# Editing a minibinder against a maleylpyruvate isomerase domain protein

Target sequence: MNTERLAALAAAPVLEIIDAITPDQLDAPTPCAEYDVRRLIGHLLFWGPSLEAAARKEAVTPAGAEADVDLTDWRPRLRAQLERTAAAWSAPEAWQGVTVLGSPNEMPAAMIGGMTVGEIVVHGWDLATAVDRTPSWDVEVLEFVHADLVGSAPVAREMGLFGPEVPVAEDAPLLDRLLGLTGRKV

Starting binder, 88 residues: NEKKKEEELQERFSKLIDKVKKLIEIAKDGGDEEAIEELKELLWLFFFLFPLGRMMPTDSTNFEIFIERFEKKVQKEAEEFKKEQEKK

Structure prediction before any mutation:
Amino acid sequence: MNTERLAALAAAPVLEIIDAITPDQLDAPTPCAEYDVRRLIGHLLFWGPSLEAAARKEAVTPAGAEADVDLTDWRPRLRAQLERTAAAWSAPEAWQGVTVLGSPNEMPAAMIGGMTVGEIVVHGWDLATAVDRTPSWDVEVLEFVHADLVGSAPVAREMGLFGPEVPVAEDAPLLDRLLGLTGRKV
Amino acid sequence: NEKKKEEELQERFSKLIDKVKKLIEIAKDGGDEEAIEELKELLWLFFFLFPLGRMMPTDSTNFEIFIERFEKKVQKEAEEFKKEQEKK
């Protein structure tokens, strides 16, 4: 699988969703119960620099608290962050060896790359749902995220980090199947 | 308060991580490559899953449960490691 394209392909539909969000929708709920649209934007702005830096093998710790993220000019800022994250994970060396995320402890870079692509797709879907849009991703991206979640979701549930899997038919759309692994109702 | 709760959580994780790192150093000194890999996988479980839970939470995400279950895994690996060392 060509990992160099995944983050850019994942980000493209989300960039369109970002452009579609109106001021009236910032307080709309998302499928992620902890986040309305405003807070999910803040979440993505808060963690984006760390995910971008991990592609360069650099540790960047977010400053302050997620709840305190300044949302002034959020749209161009989030668009730019998604583009930078996608560009950083387009380098083949980003996926090789080890990297760090939020601490000096090294872990396989491919695992963090998978988390980055999954974060973009799953939260992209959360935003799209909140604003009544239906995003479309290339099958390559959905296959990658699905396979990544098949590997991680069972242990995440065992450890109390994910809720029960939402059953989805084996012949359901691939996006619905990967969202069910996260406990999201489609 | 939320800040104090976060600091307590971080302190608990730091102690558990230090324990696993100490076991890895002992395994390295003994040349036990299998134990080194098993203990590294335990560190990877933490360093991957903790950020995953913070970045992609669900309605059921519970970090108190996470730390309790991680601690049980660390204790189990520590006991198994001691057992293998006693056989030598």

The target is a mycothiol-dependent maleylpyruvate isomerase metal-binding domain-containing protein from Actinomycetota. The binder's second helix lies on a largely nonpolar surface that includes target Trp47, Met107, Met115 and Val155. The following loop runs past target Ala33 and Phe162, and the third helix meets target Met159 and Leu161.

All structures here, and all verdicts on binding, are computed rather than measured. Each round edits binder residues in the parent, the best design so far.

## Round 1

If the binder carried Thr58→Ile and Asp59→Leu, would it bind more strongly?

No, binding is predicted to weaken greatly. In the parent, loop residues Thr58 and Asp59 hydrogen-bond to the target backbone at Gly163 and Ala33, respectively. Neither hydrocarbon replacement can make such a bond, which may be why the variant has no reliable pose.

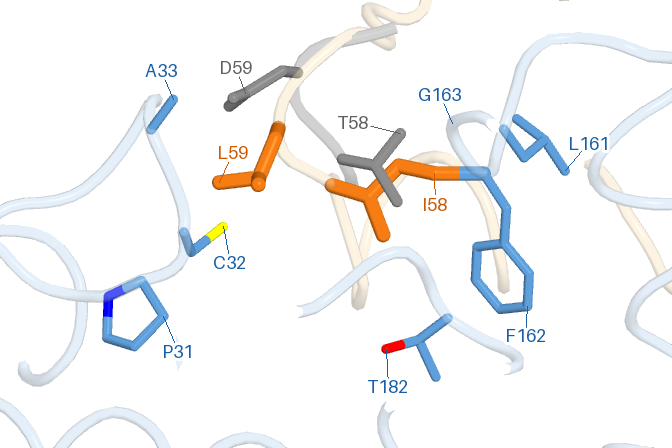
Thr58→Ile and Asp59→Leu near target Ala33, Phe162 and Gly163, with old side chains in gray, new ones in orange and target residues in blue. Dashes in these pictures mark polar contacts in a single prediction; the text follows the consensus of the predictions, so the two can differ.

## Round 2

Are Pro57→His and Thr61→Tyr tolerated without loss of affinity?

No, predicted affinity falls. The parent's Pro57 rests against target Glu34 and Tyr35, while its Thr61 touches target Leu161 and hydrogen-bonds to that residue's backbone. Larger aromatic side chains may fit this loop poorly, though the variant's placement is too uncertain to tell.

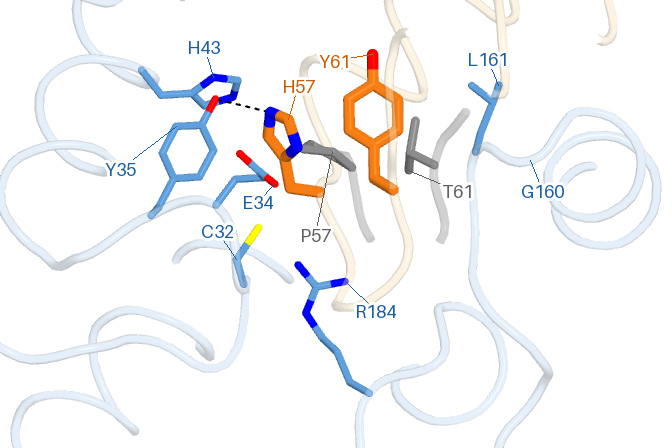
Pro57→His and Thr61→Tyr near target Glu34, Tyr35 and Leu161.

## Round 3

Should I expect Pro57→Lys and Phe66→Met to boost binding?

No, expect a decline. Binder Lys57 gains a salt bridge to target Glu34, and binder Met66 still touches target Met159 and Leu161. However, two hydrogen bonds to the target backbone disappear, from binder position 66 to Met159 and from binder Thr58 to Gly163. The new charge pair apparently cannot compensate.

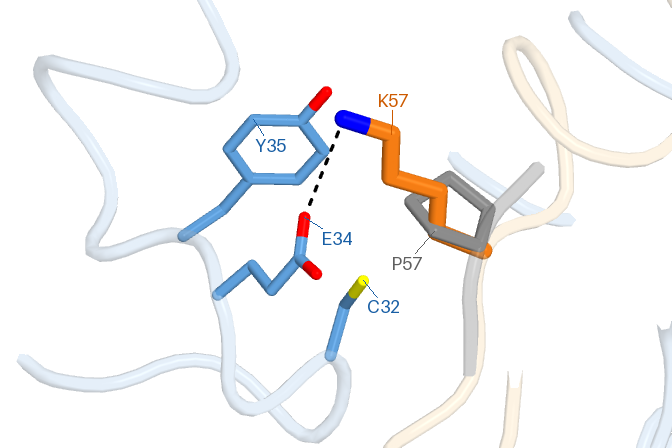
Pro57→Lys beside target Cys32, Glu34 and Tyr35.

## Round 4

Do Met55→His and Phe66→Lys favour binding or disfavour it?

They are predicted to disfavour it strongly, and no dependable pose emerges. Binder Met55 sits among target Trp47, Leu51, Leu101 and Met115, while binder Phe66 covers target Met159 and Leu161. Both patches are nonpolar, so a polar ring and a charged amine are probably poor matches.

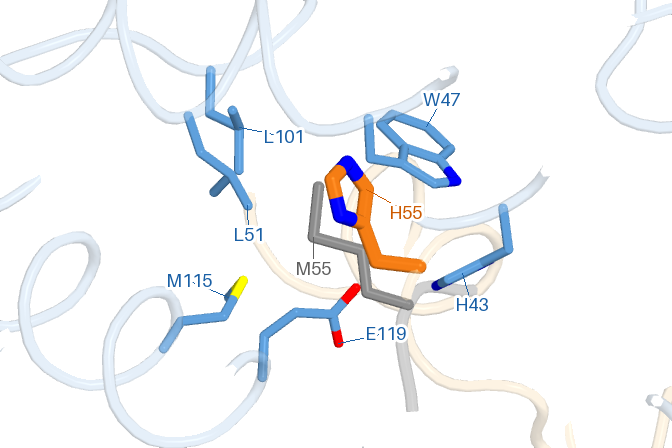
Met55→His, with the variant laid onto the parent's pose, among target Trp47, Leu51, Leu101 and Met115.

## Round 5

What are Arg54→Trp and Thr61→Lys predicted to do to binding?

Decline, and a steep one. The parent's Arg54 lies along target Trp47, and its Thr61 bonds to the backbone of target Leu161. Tryptophan may be too bulky, or lysine too long to replace threonine's short bond; without a trustworthy pose, both remain possible.

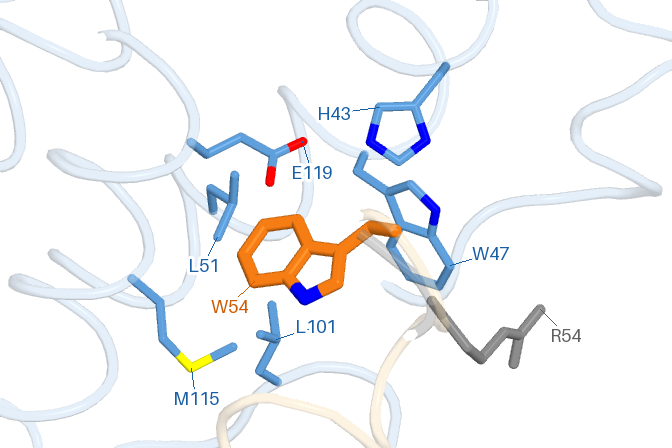
Arg54→Trp near target His43, Trp47 and Leu101.

## Round 6

How would you characterise the binding outcome of Phe47→Trp and Met55→Phe?

Modelled binding is severely impaired, and the binder cannot be placed with confidence. Binder Phe47 originally meets target Asn105 and Met107, while binder Met55 fills the pocket beside target Leu51. Both edits add bulk, and a rigid ring may not fit where flexible methionine does.

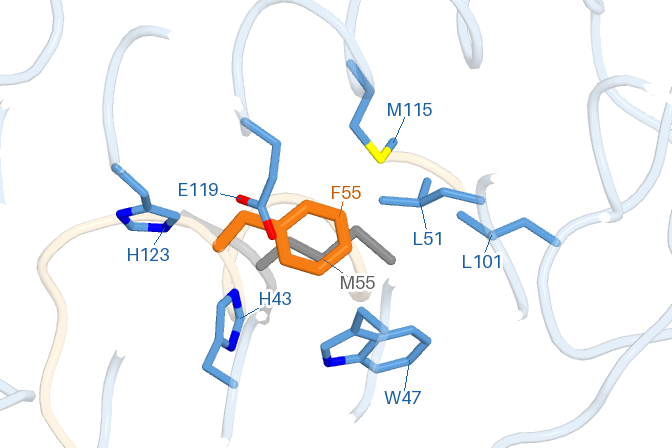
Met55→Phe among target Trp47, Leu51, Met115 and His123.

## Round 7

If the binder carried Trp44→Tyr and Met55→Ile, would it bind more strongly?

Yes, stronger binding is predicted, and this variant replaces the starting design as parent. Binder Ile55 keeps the backbone hydrogen bonds to target His43 and His123 and stays against target Trp47, Leu51 and Leu101, exchanging contact with Met115 for Glu119. Binder Leu52 now reaches target Met115, and the backbone of binder Pro57 bonds to target Arg184, although the bond to target Gly163 is lost.

Binder Tyr44 gives up tryptophan's steady contacts with target Met107 and Pro108. A compact aliphatic residue plausibly suits position 55 better than a ring, but neither edit is tested alone.

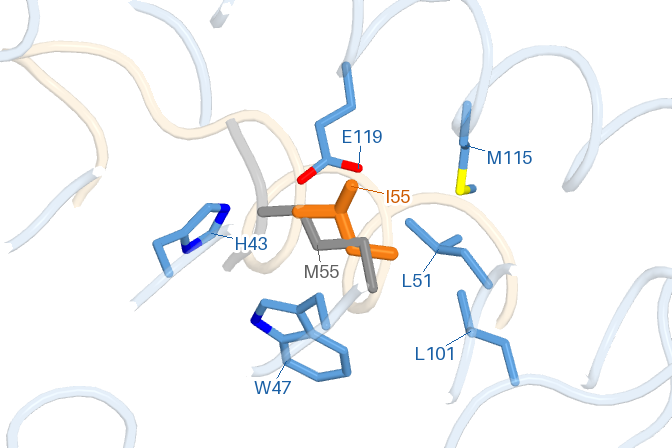
Met55→Ile among target Trp47, Leu51, Leu101 and Glu119.

## Round 8

Can the binder take Glu2→Gln and Phe66→His without losing affinity?

No, a large loss is computed, with no settled pose. Neutralising Glu2 in the binder's first helix rules out its salt bridge to target Arg39. Histidine at binder position 66 keeps a ring but is more polar, which probably suits target Met159 and Leu161 less well.

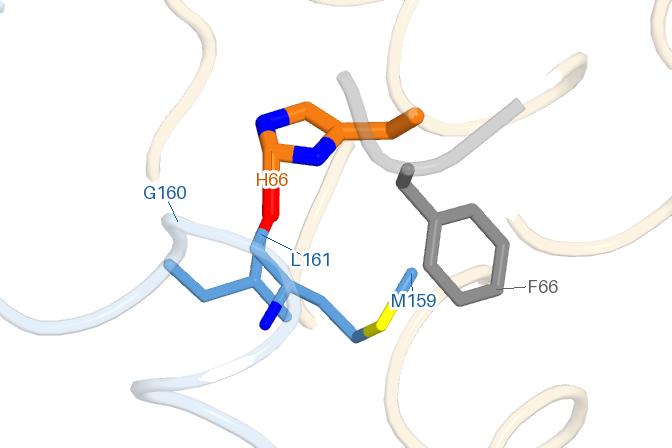
Phe66→His beside target Met159, Gly160 and Leu161.

## Round 9

Should I expect a boost from Met56→Val and Phe66→Val?

No, expect a sharp decline. The parent's Met56 extends from the loop to target Gly118 and Val122, and its Phe66 spans target Met159 and Leu161. The new contacts are uncertain, but valine may be too short at either position.

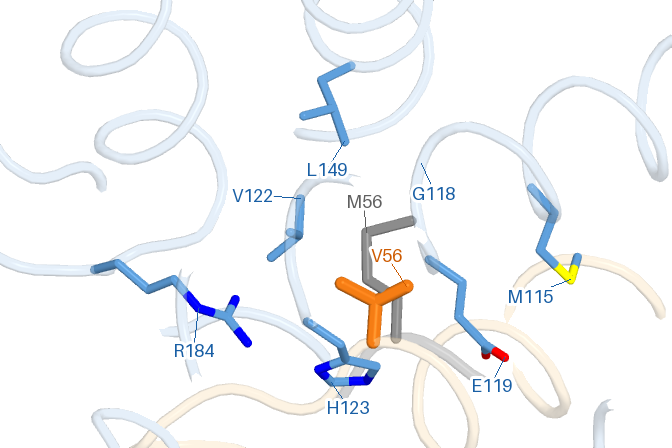
Met56→Val near target Gly118, Glu119 and Val122.

## Round 10

Do Lys3→Thr and Leu52→Ser work for binding or against it?

Heavily against it, in the prediction, which offers no convincing pose. Binder Lys3 touches target Gly64, and binder Leu52 lies against target Met115 and Phe162. Small, polar serine would probably leave that greasy surface uncovered, though the Lys3 edit may contribute.

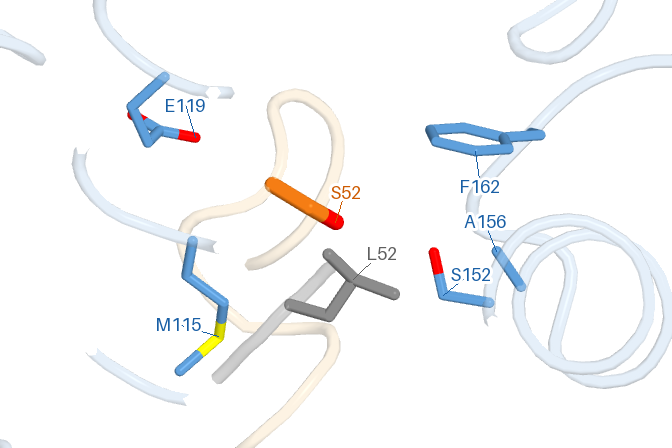
Leu52→Ser near target Met115, Ala156 and Phe162.

## Round 11

Which word describes the predicted effect of Leu45→Glu and Phe48→Gln on binding?

Decline, by a wide margin. On the binder's second helix, Leu45 meets target Val155, and binder Phe48 meets target Met111, Met115 and Ser152. Burying charged or polar groups there would cost them their water partners, which may explain why the variant finds no reliable position.

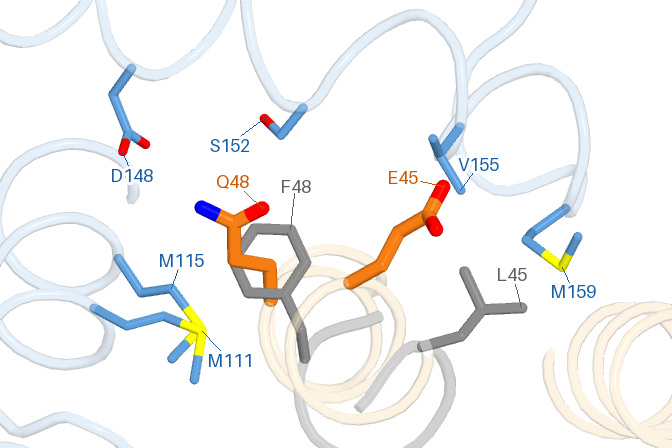
Leu45→Glu and Phe48→Gln near target Met111, Met115 and Val155.

## Round 12

What is the binding outcome of Pro51→Trp and Glu86→Gly?

Predicted binding improves, and both edits enter the parent. Binder Pro51 touches only target Met115. The tryptophan also reaches target Trp47, Leu101 and Gly102, and hydrogen-bonds to the Leu101 backbone. Binder Ile55 loses its contact with target Leu101, while binder Tyr44 settles against target Met107 and Pro108, and binder Phe46 against target Met159.

Binder position 86 has no steady target contact before or after. Filling space with an indole ring is therefore the likelier cause, although the edits are not separated.

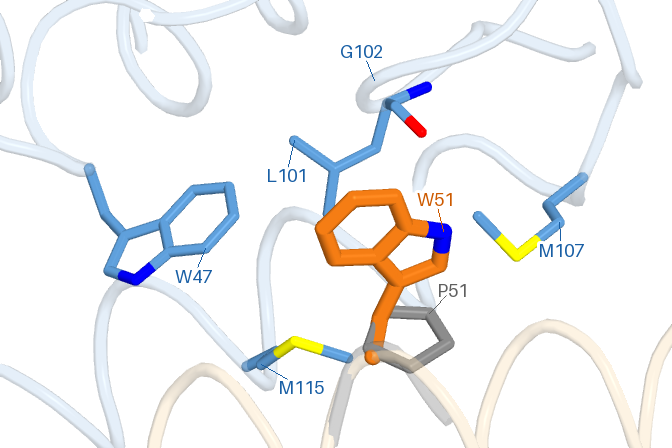
Pro51→Trp among target Trp47, Leu101, Gly102 and Met115.

## Round 13

Would Ile65→Gln and Phe70→Gln make binding stronger?

No, it is predicted to weaken instead. Both original third-helix residues only graze the target, whereas the glutamines hydrogen-bond to its backbone at Gly160 and Met159. Despite these and other gains, binder Thr58 and Thr61 lose their bonds to the backbone of target Leu161, and binder Leu49 leaves target Val155. New bonds at the rim may come at the expense of more valuable contacts.

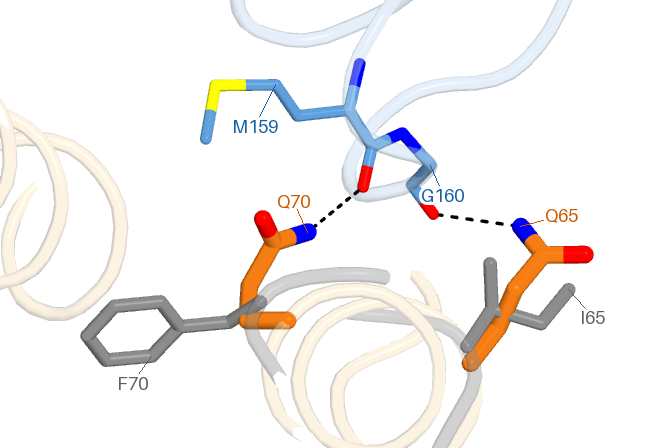
Ile65→Gln and Phe70→Gln beside target Met159 and Gly160.

## Round 14

Are Phe47→Asn and Ser60→Asp tolerated without loss of affinity?

Yes, and predicted affinity even improves, so both are carried forward. Binder Asn47 keeps phenylalanine's contacts with target Asn105 and Met107. Binder Asp60 rests on target Gly163, which serine only brushes, while binder Pro57 loses its bond to target Arg184. These small shifts do not clearly explain the gain.

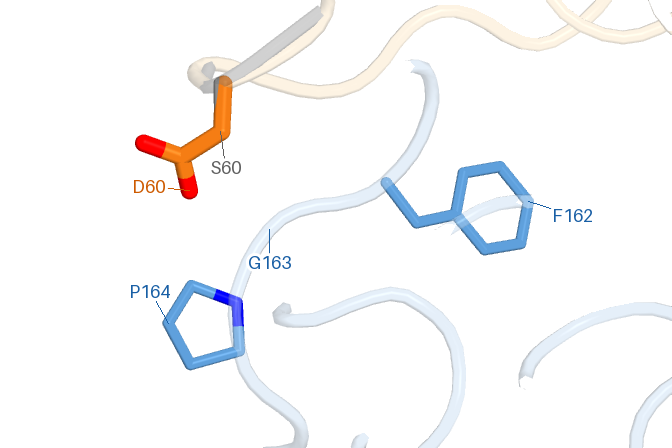
Ser60→Asp beside target Phe162, Gly163 and Pro164.

## Round 15

Should I expect Leu52→Val and Arg54→Ile to boost binding?

No, expect about the same binding, so the parent stays. Binder Val52 keeps target Phe162 but loses Met115, binder Ile54 still meets target Trp47, and binder Thr58 loses its bond to target Leu161. Both replacements seem to retain enough nonpolar contact.

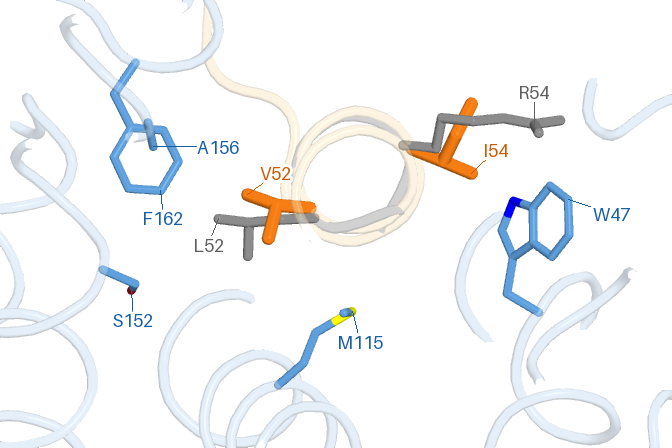
Leu52→Val and Arg54→Ile near target Trp47, Met115 and Phe162.

## Round 16

Do Arg54→Thr and Asp60→Ser favour binding or disfavour it?

Neither, the prediction suggests, and the parent is kept. Binder Thr54 touches target Trp47 as arginine does, while the restored Ser60 only skims the target loop around Gly163. Unless the edits offset each other, neither charge matters much, which hints that Asn47 contributes to the gain in round 14.

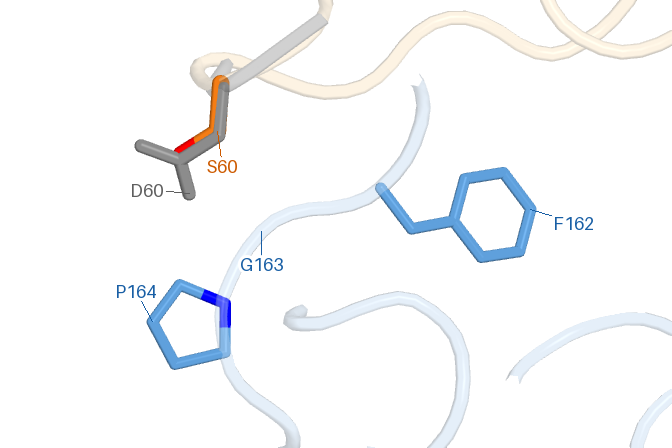
Asp60→Ser beside target Phe162, Gly163 and Pro164.

## Round 17

What is the predicted consequence of Ile17→Arg and Phe48→Met for binding?

Decline, so neither is kept. Arg17, in the binder's first helix, makes fuller contact with target Asn105 than isoleucine does. But binder Met48 holds only target Met111, losing Met115 and Ser152. Binder Ile55 also leaves target Met115, and binder Thr58 loses its bond to target Leu161. Poorer coverage of Met115 is a plausible cause.

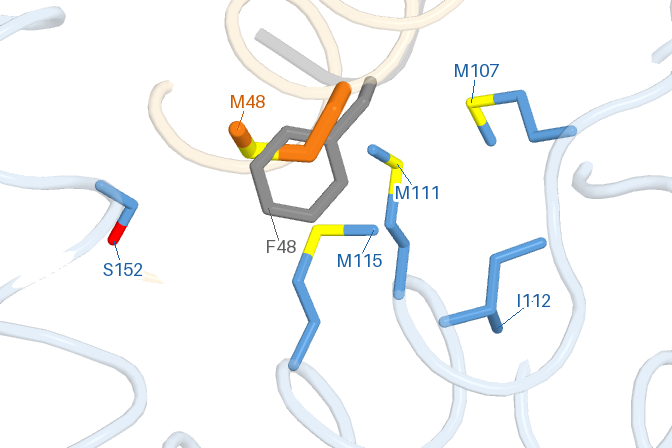
Phe48→Met near target Met111, Met115 and Ser152.

## What does this target want from a binder?

The best design comes from round 14 and is predicted to bind far better than the start. It carries Trp44→Tyr, Phe47→Asn, Pro51→Trp, Met55→Ile, Ser60→Asp and Glu86→Gly.

Final sequence: NEKKKEEELQERFSKLIDKVKKLIEIAKDGGDEEAIEELKELLYLFNFLFWLGRIMPTDDTNFEIFIERFEKKVQKEAEEFKKEQGKK

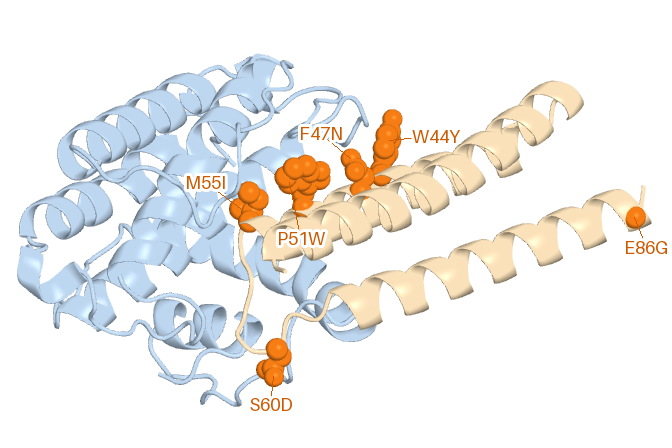
The final complex, with the target in pale blue, the binder in pale orange and side chains that differ from the start as orange spheres.

Because the edits come in pairs, preferences at single positions are inferences. The predictions favour a nonpolar face on the binder's second helix, covering target Trp47, Leu101, Met115 and Phe162. That face does best with phenylalanine at 48, tryptophan at 51, leucine or valine at 52, and isoleucine at 55. Binder positions 54 and 60 are more forgiving, accepting arginine, isoleucine or threonine at the first and serine or aspartate at the second. Position 47 needs no ring.

Beyond that helix, the predictions favour keeping binder Met56 and Pro57 for packing, and binder Thr58, Asp59 and Thr61 as short polar partners for the target backbone. They also favour binder Phe66 over target Met159 and Leu161, since every variant replacing it fares worse. They disfavour polar groups at binder positions 45, 48 and 52, rings at 55, and extra hydrogen bonds at the rim that cost the loop its existing ones.